Substitutions in a nanobody against a RelE/ParE family toxin

The target is a type II toxin-antitoxin system RelE/ParE family toxin from the Terrabacteria group.

Target sequence: MNLKYKVTFSSEAEKNLRKIDRVTARRIFISLEELSNDPFNNPNTKKMKGKEGMIFRLRVGAYRIIYEVLNNELIIFVVRIGPRGDIYK

Starting nanobody, numbered sequentially along the chain: QVQLQESGGGLVQAGGSLRLSCAASGSGFRIIVMDWDRQAPGKQRELVATISRRGITLYADSVKGRFTISRDNAKNTVYLQMNSLKPEDTAVYYCNALVESAGGKETDYWGQGTQVTVSS

Backbone model:
């Protein structure tokens, strides 16, 4: 039995996502669904060094999704979505 | 081939509710992502709500807390429950779906729209 994580978005991430073209936004949704079923074995993820907690980056094309795994709550909290060059802001 | 048909639009007084449906017909497909968009006269089409295959949702700020998107995969139907309607919600509402068919082909389909009119 695989645990399914709930995906939630910060206010910043929602604003980011609304600015992205529809095709790309849909790819991000699809990738987040894949992540929610298996957040620790996804080849497009990388744990972010120097961050408190379980903070990761998910790669989707030219975009990066910064998220935190709240493992006790089974939540993937999406913090920020942006182009590759902006992921550290 | 897939066809999308909206229904449930109409005239309602402010504060009222409507439930829109978007039924997908055809065979050999599944809906990956479904959107509800709206377009008021003289304005650009805007995203209202989206739902992924497994239930990840996003709403426009203007409707969050009032509108709920949901889907019934057995009926290939997506719903938009619209509560606490305001005159500014008056628009033609369109469903749009990204659909996967045999061979993994992804195709974008639009419905023809349903009018929602909210009187003051």

All structures and binding effects described here are computed predictions, and none has been measured.

The first design combines S52R in CDR2 with N96Q in CDR3, and the calculation strongly disfavors it. In the starting nanobody, Ser52 hydrogen-bonds to target Glu33, and Asn96 to target Arg22 and Arg26. The variant has no reliable modelled pose. Arginine may be too bulky for the serine's place, or glutamine too long for the asparagine's bonds, but the effects cannot be separated. The starting sequence remains the incumbent, the best design so far.

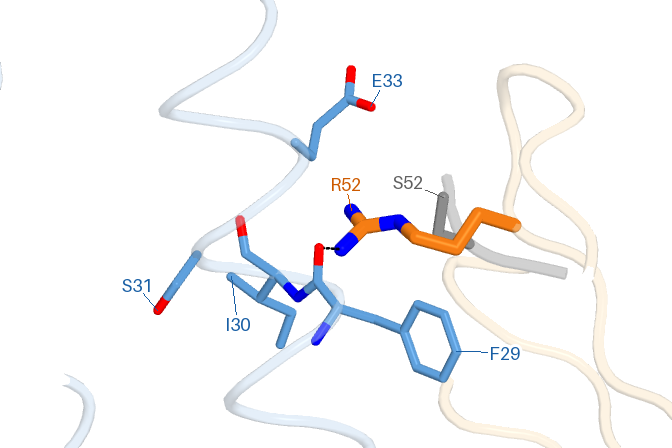
S52R near target Phe29, Ile30, Ser31 and Glu33, with the old side chain gray, the new one orange and target residues blue. Here and below, any dashes link polar atoms that lie close in one sampled model; the text counts only contacts that most of the models share.

L98V, in CDR3, underperforms the incumbent in silico. Leu98 rests against Arg26 on a target helix, where arginine's carbon chain offers a nonpolar surface. Valine is shorter and may cover it less well, although the variant's pose is too uncertain to show this. Leucine stays.

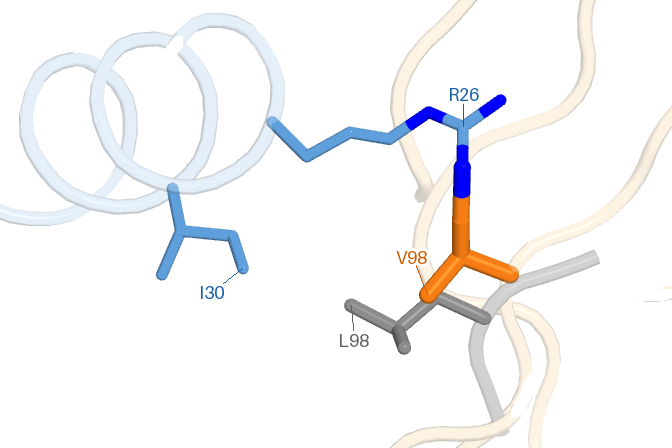
L98V beside target Arg26 and Ile30.

S52G is predicted to be harmless, with no gain either. Glycine gives up the serine's hydrogen bond and only grazes target Phe29 and Glu33. Nearby, the backbone of binder Gly55 picks up a bond to Glu33, which may compensate. Other contacts shuffle: binder Val33 moves from target Arg26 to Ile30, and binder Ile56 and Leu58 each lose some nonpolar contact. The incumbent is unchanged.

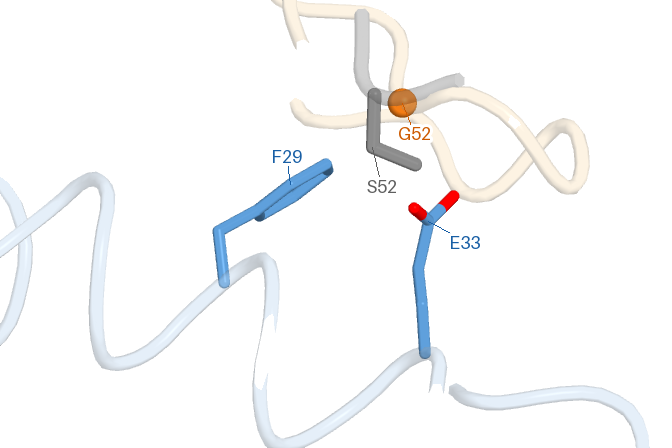
S52G with target Phe29 and Glu33.

S52T is expected to enhance affinity. Threonine keeps the hydrogen bond to target Glu33 and adds contact with Phe29, while binder Arg54 gains contact with target Leu3. The likely advantage is a methyl group that meets the aromatic ring without displacing the hydroxyl from its partner. This design becomes the incumbent.

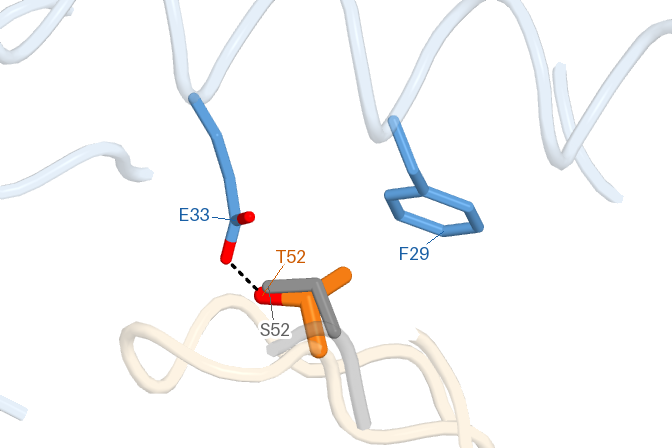
S52T with target Phe29 and Glu33.

With I56P, in CDR2, the nanobody is predicted to bind far more weakly. Ile56 fills a largely hydrophobic patch formed by the target's strand residues Val7 and Phe9 and helix residues Phe29, Leu32 and Glu33. No dependable pose emerges with proline. It probably fills less of the patch, and its ring may also distort the loop. Ile56 is retained.

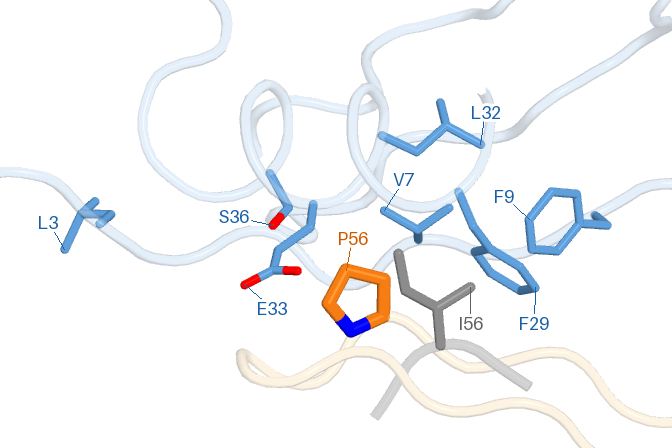
I56P among target Leu3, Val7, Phe9, Phe29, Leu32, Glu33 and Ser36.

R54V, also in CDR2, is disfavored by the calculation. Arg54 lies against target Leu3 and Glu33, hydrogen-bonds to Asn37, and bonds to Glu33 through its backbone. Valine keeps only a packing contact with Glu33, though binder Leu58 newly touches target Arg18. A short, branched side chain seems to lack the reach, and may suit the local backbone less well. The substitution is dropped.

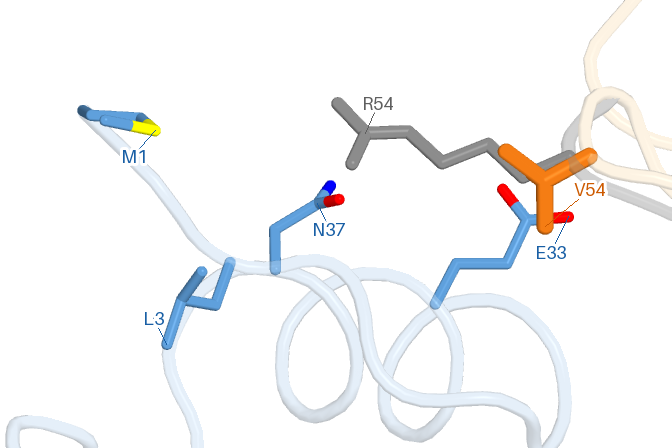
R54V near target Met1, Leu3, Glu33 and Asn37.

T52I is predicted to be very harmful. The incumbent's Thr52 touches target Phe29 and hydrogen-bonds to Glu33, whereas the isoleucine variant cannot be placed on the target with confidence. Losing the hydroxyl is unlikely to be the whole reason, since glycine is tolerated here. More plausibly, the larger nonpolar group crowds a tight space beside a carboxylate. Threonine stays.

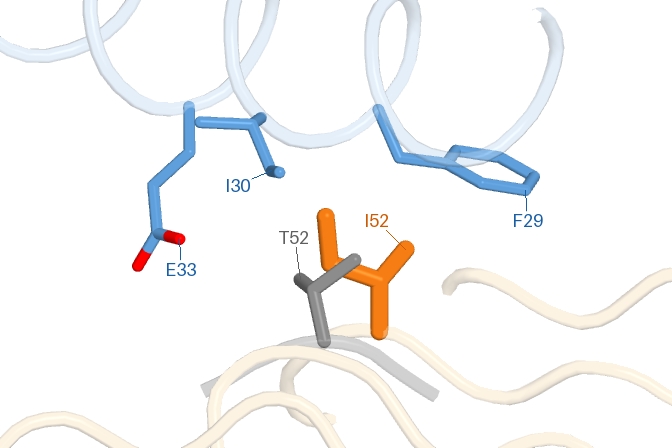
T52I beside target Phe29, Ile30 and Glu33.

L58F, in CDR2, outperforms the incumbent in silico. Leucine contacts target Glu14, Leu17 and Phe29, and phenylalanine keeps these while extending to Arg18. Its broad ring probably covers this helical surface more fully. Elsewhere, binder Glu106 gains a salt bridge to target Arg27 and binder Val33 meets Ile30, while Thr52 and Ile56 lose some packing and Asn96 loses its bond to Arg22. Phe58 joins Thr52 in the new incumbent.

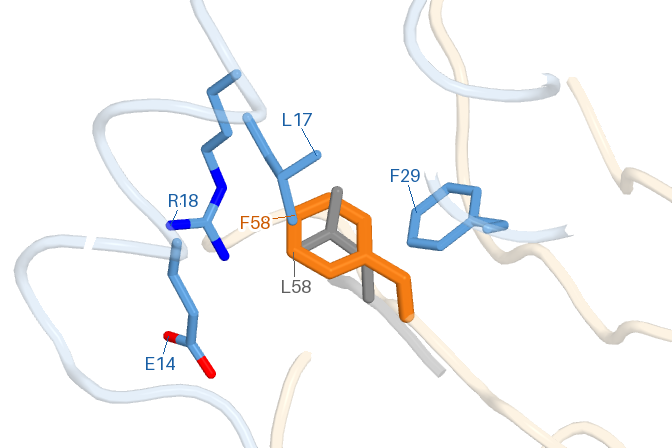
L58F against target Glu14, Leu17, Arg18 and Phe29.

T50L, in CDR2, is expected to reduce affinity. Threonine and leucine both contact target Phe29, so the larger side chain finds no new partner. Binder Leu98 gains contact with target Arg26, but binder Asp61 comes close to the like-charged Glu14. That repulsion may contribute, although the contacts give no clear explanation. Thr50 is kept.

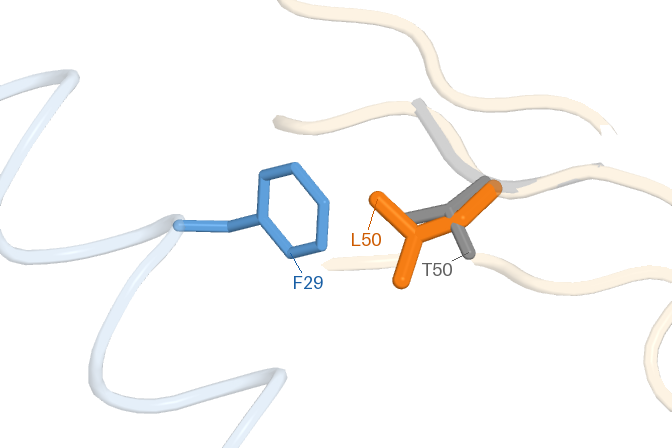
T50L next to target Phe29.

The calculation heavily disfavors V33G, in CDR1. The binder's Val33 leans on target Ile30, and glycine makes no lasting contact with the target. New packing of binder Asp35 with Arg22 and Leu98 with Arg26 does not make up for it. Removing the side chain presumably leaves a gap against the helix and may loosen the binder's backbone. The incumbent stands.

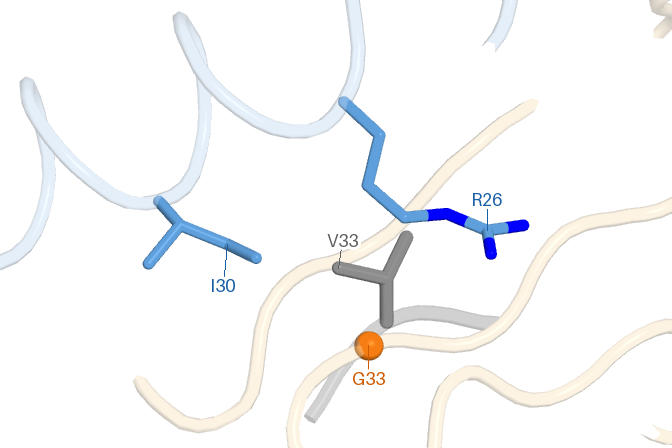
V33G with target Arg26 and Ile30.

F58N underperforms by a wide margin in silico. Of the phenylalanine's target partners, Glu14, Leu17, Arg18 and Phe29, asparagine holds only Phe29. The backbone hydrogen bond from neighboring binder Tyr59 to Arg18 also disappears. A small polar amide appears to be a poor cover for a surface that accommodates leucine and phenylalanine. Phe58 remains.

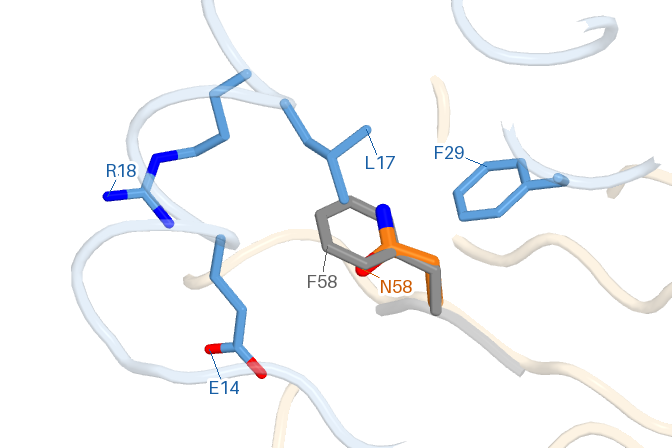
F58N facing target Glu14, Leu17, Arg18 and Phe29.

The V33I design is predicted to bind more tightly. Isoleucine keeps the valine's contact with target Ile30 and also reaches Arg26, one helical turn away. Binder Ile56 regains target Phe29, and binder Leu98 settles against Arg26. Glycine, valine and isoleucine rank in order of size, which suggests that filling this space with nonpolar atoms pays. Ile33 is carried forward with Thr52 and Phe58.

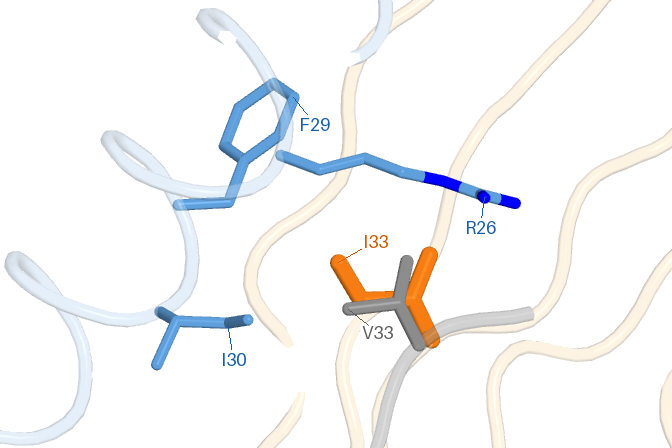
V33I against target Arg26, Phe29 and Ile30.

D108K, in CDR3, is expected to reduce affinity sharply. Asp108 forms a salt bridge with target Arg26, and the lysine variant yields no trustworthy pose. The likely cause is that attraction becomes repulsion in a region already made positive by target Arg22 and Arg26. Aspartate stays.

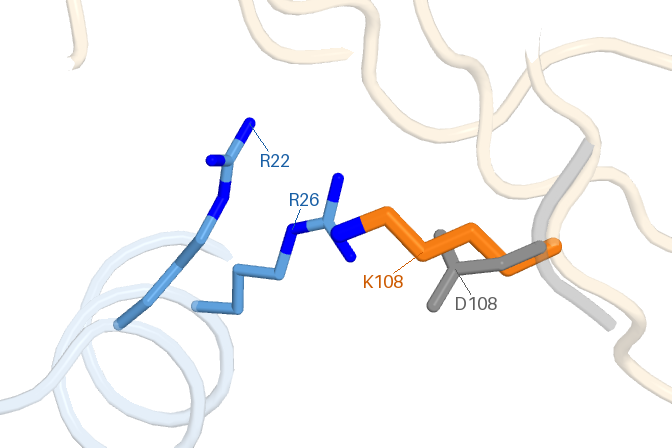
D108K near target Arg22 and Arg26, with the variant laid onto the earlier design's pose.

Pairing Y59R in CDR2 with L98V in CDR3 is predicted to be harmful. Arg59 keeps the tyrosine's backbone hydrogen bond to target Arg18, and Val98 still touches Arg26, while binder Ile56 loses target Phe29. These small changes explain little. L98V alone is disfavored in an earlier background and may be responsible again, but the effect of Y59R is not isolated. Neither is adopted.

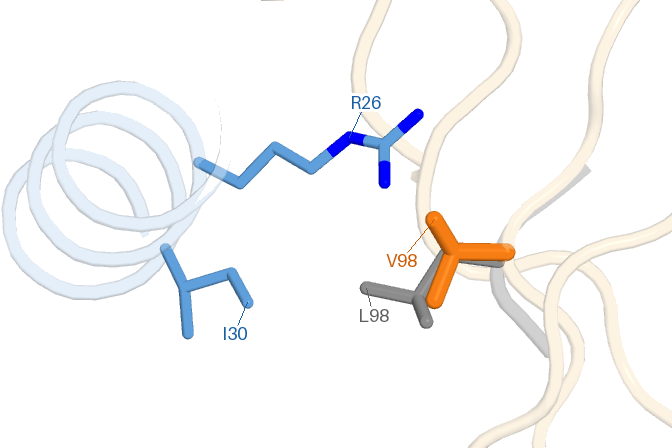
L98V with target Arg26 and Ile30.

R54M performs about as well as the incumbent in silico. Methionine loses the arginine's hydrogen bond to target Asn37 but preserves the backbone bond to Glu33, and it lies along Met1, Leu3, Glu33 and Asn37. Taken with the valine result, this suggests that a long, flexible side chain matters more here than a positive charge. With no gain, Arg54 stays.

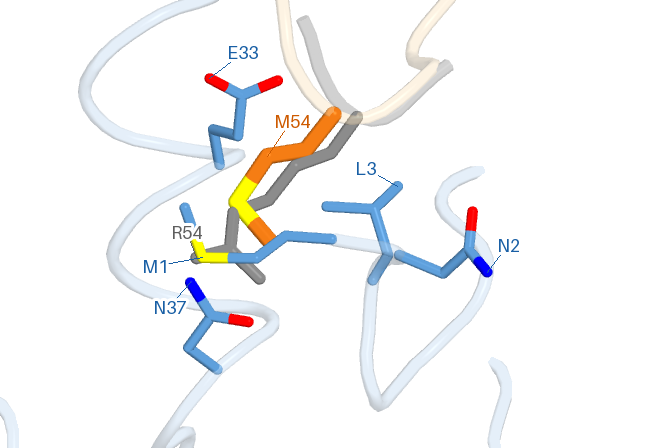
R54M near target Met1, Asn2, Leu3, Glu33 and Asn37.

Together, I32L in CDR1 and L98Y in CDR3 are favored by the calculation. Binder Leu32 contacts target Ile30 just as isoleucine does. Tyr98 keeps the leucine's contact with target Arg26 and extends to Ile30, and an aromatic ring is well suited to lying along an arginine. That fits the poor showing of the smaller valine, but neither substitution is tested alone, so the credit belongs to the pair. Both enter the incumbent.

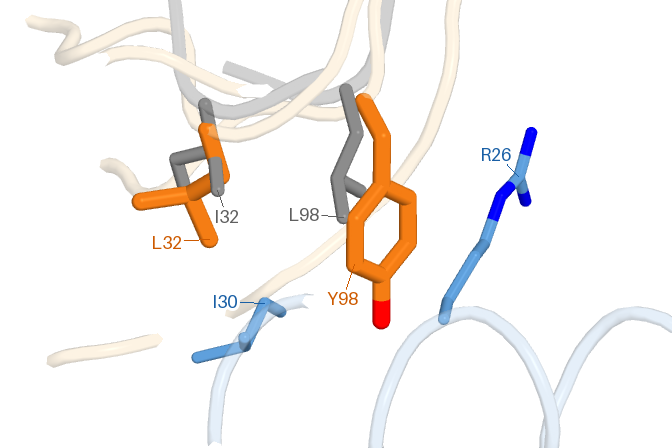
L98Y and I32L with target Arg26 and Ile30.

D35E, in CDR1, leaves predicted affinity essentially unchanged. Glutamate makes the same salt bridges to target Arg22 and Arg26 as aspartate, while binder Asp61 loses its bridge to Arg18. The flexible arginines seem able to accommodate either length of acid. The incumbent keeps Asp35.

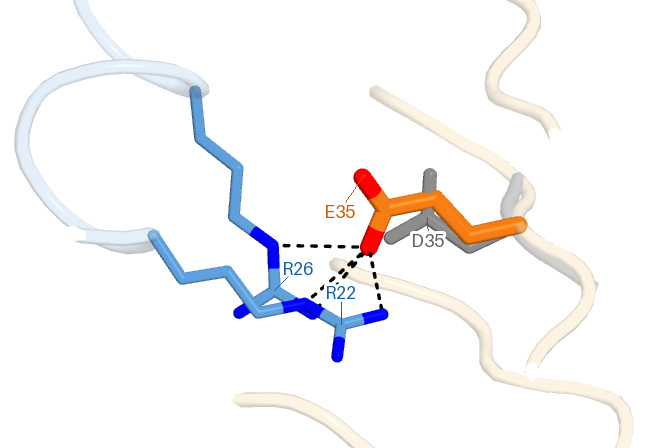
D35E with target Arg22 and Arg26.

A design carrying F58Y in CDR2 and N96I in CDR3 is predicted to bind much more weakly. Tyr58 retains target Leu17 and Phe29 but loses Glu14 and Arg18, and binder Tyr59 loses its backbone bond to Arg18. Ile96 cannot make the asparagine's hydrogen bond to target Arg26 and only brushes Arg22 and Arg26. Binder Leu47 newly touches Arg22, and binder Arg54 comes against the like-charged target Lys4. The added hydroxyl, the lost amide or both could be at fault, and neither substitution is kept.

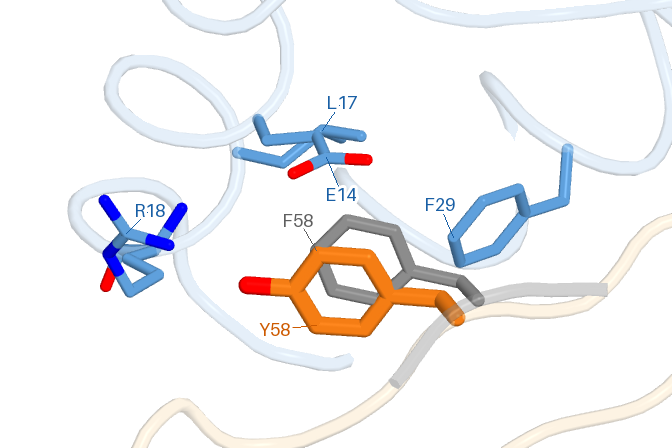
F58Y beside target Glu14, Leu17, Arg18 and Phe29.

The best design overall carries I32L, V33I, S52T, L58F and L98Y. It is predicted to bind far more tightly than the starting nanobody, and its modelled interface is confident.

Final sequence: QVQLQESGGGLVQAGGSLRLSCAASGSGFRILIMDWDRQAPGKQRELVATITRRGITFYADSVKGRFTISRDNAKNTVYLQMNSLKPEDTAVYYCNAYVESAGGKETDYWGQGTQVTVSS

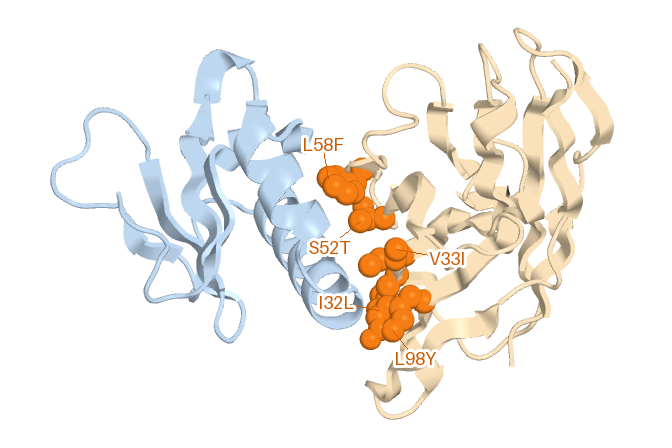
The final complex, with the target pale blue, the binder pale orange and side chains that differ from the start as orange spheres.

Against this target, the predictions favor close nonpolar packing flanked by complementary charges. In CDR2, binder Ile56 fills the patch around target Val7, Phe9 and Leu32, and Phe58 covers Glu14, Leu17, Arg18 and Phe29. Position 52 does best with threonine, small enough to fit while touching Phe29 and bonding to Glu33. Position 50 prefers threonine to leucine, and position 54 accepts a long side chain, charged or not, with its backbone and that of Arg53 bonded to Glu33. Over target Arg26 and Ile30, the calculation favors isoleucine at binder position 33, along with the pairing of Leu32 and Tyr98.

The target's arginines are met by acids in the model: binder Asp35, or equally glutamate, with Arg22 and Arg26, Asp37 with Arg22, Asp108 with Arg26, Glu106 with Arg27 and Asp61 with Arg18. Binder Asn96 adds a hydrogen bond to Arg26, the Tyr59 backbone bonds to Arg18, and Lys64 pairs with Glu14. Among these acids, only positions 35 and 108 are probed by substitution.

The predictions argue against a positive charge at binder position 108, proline at 56, bulk at 52, a small polar residue at 58 and shorter side chains at 33, 54 or 98. Replacing Asn96 also looks risky, though it is only tried alongside other substitutions. The favored changes are modest ones that extend contact with the target's helices while preserving most of the surrounding hydrogen bonds and salt bridges.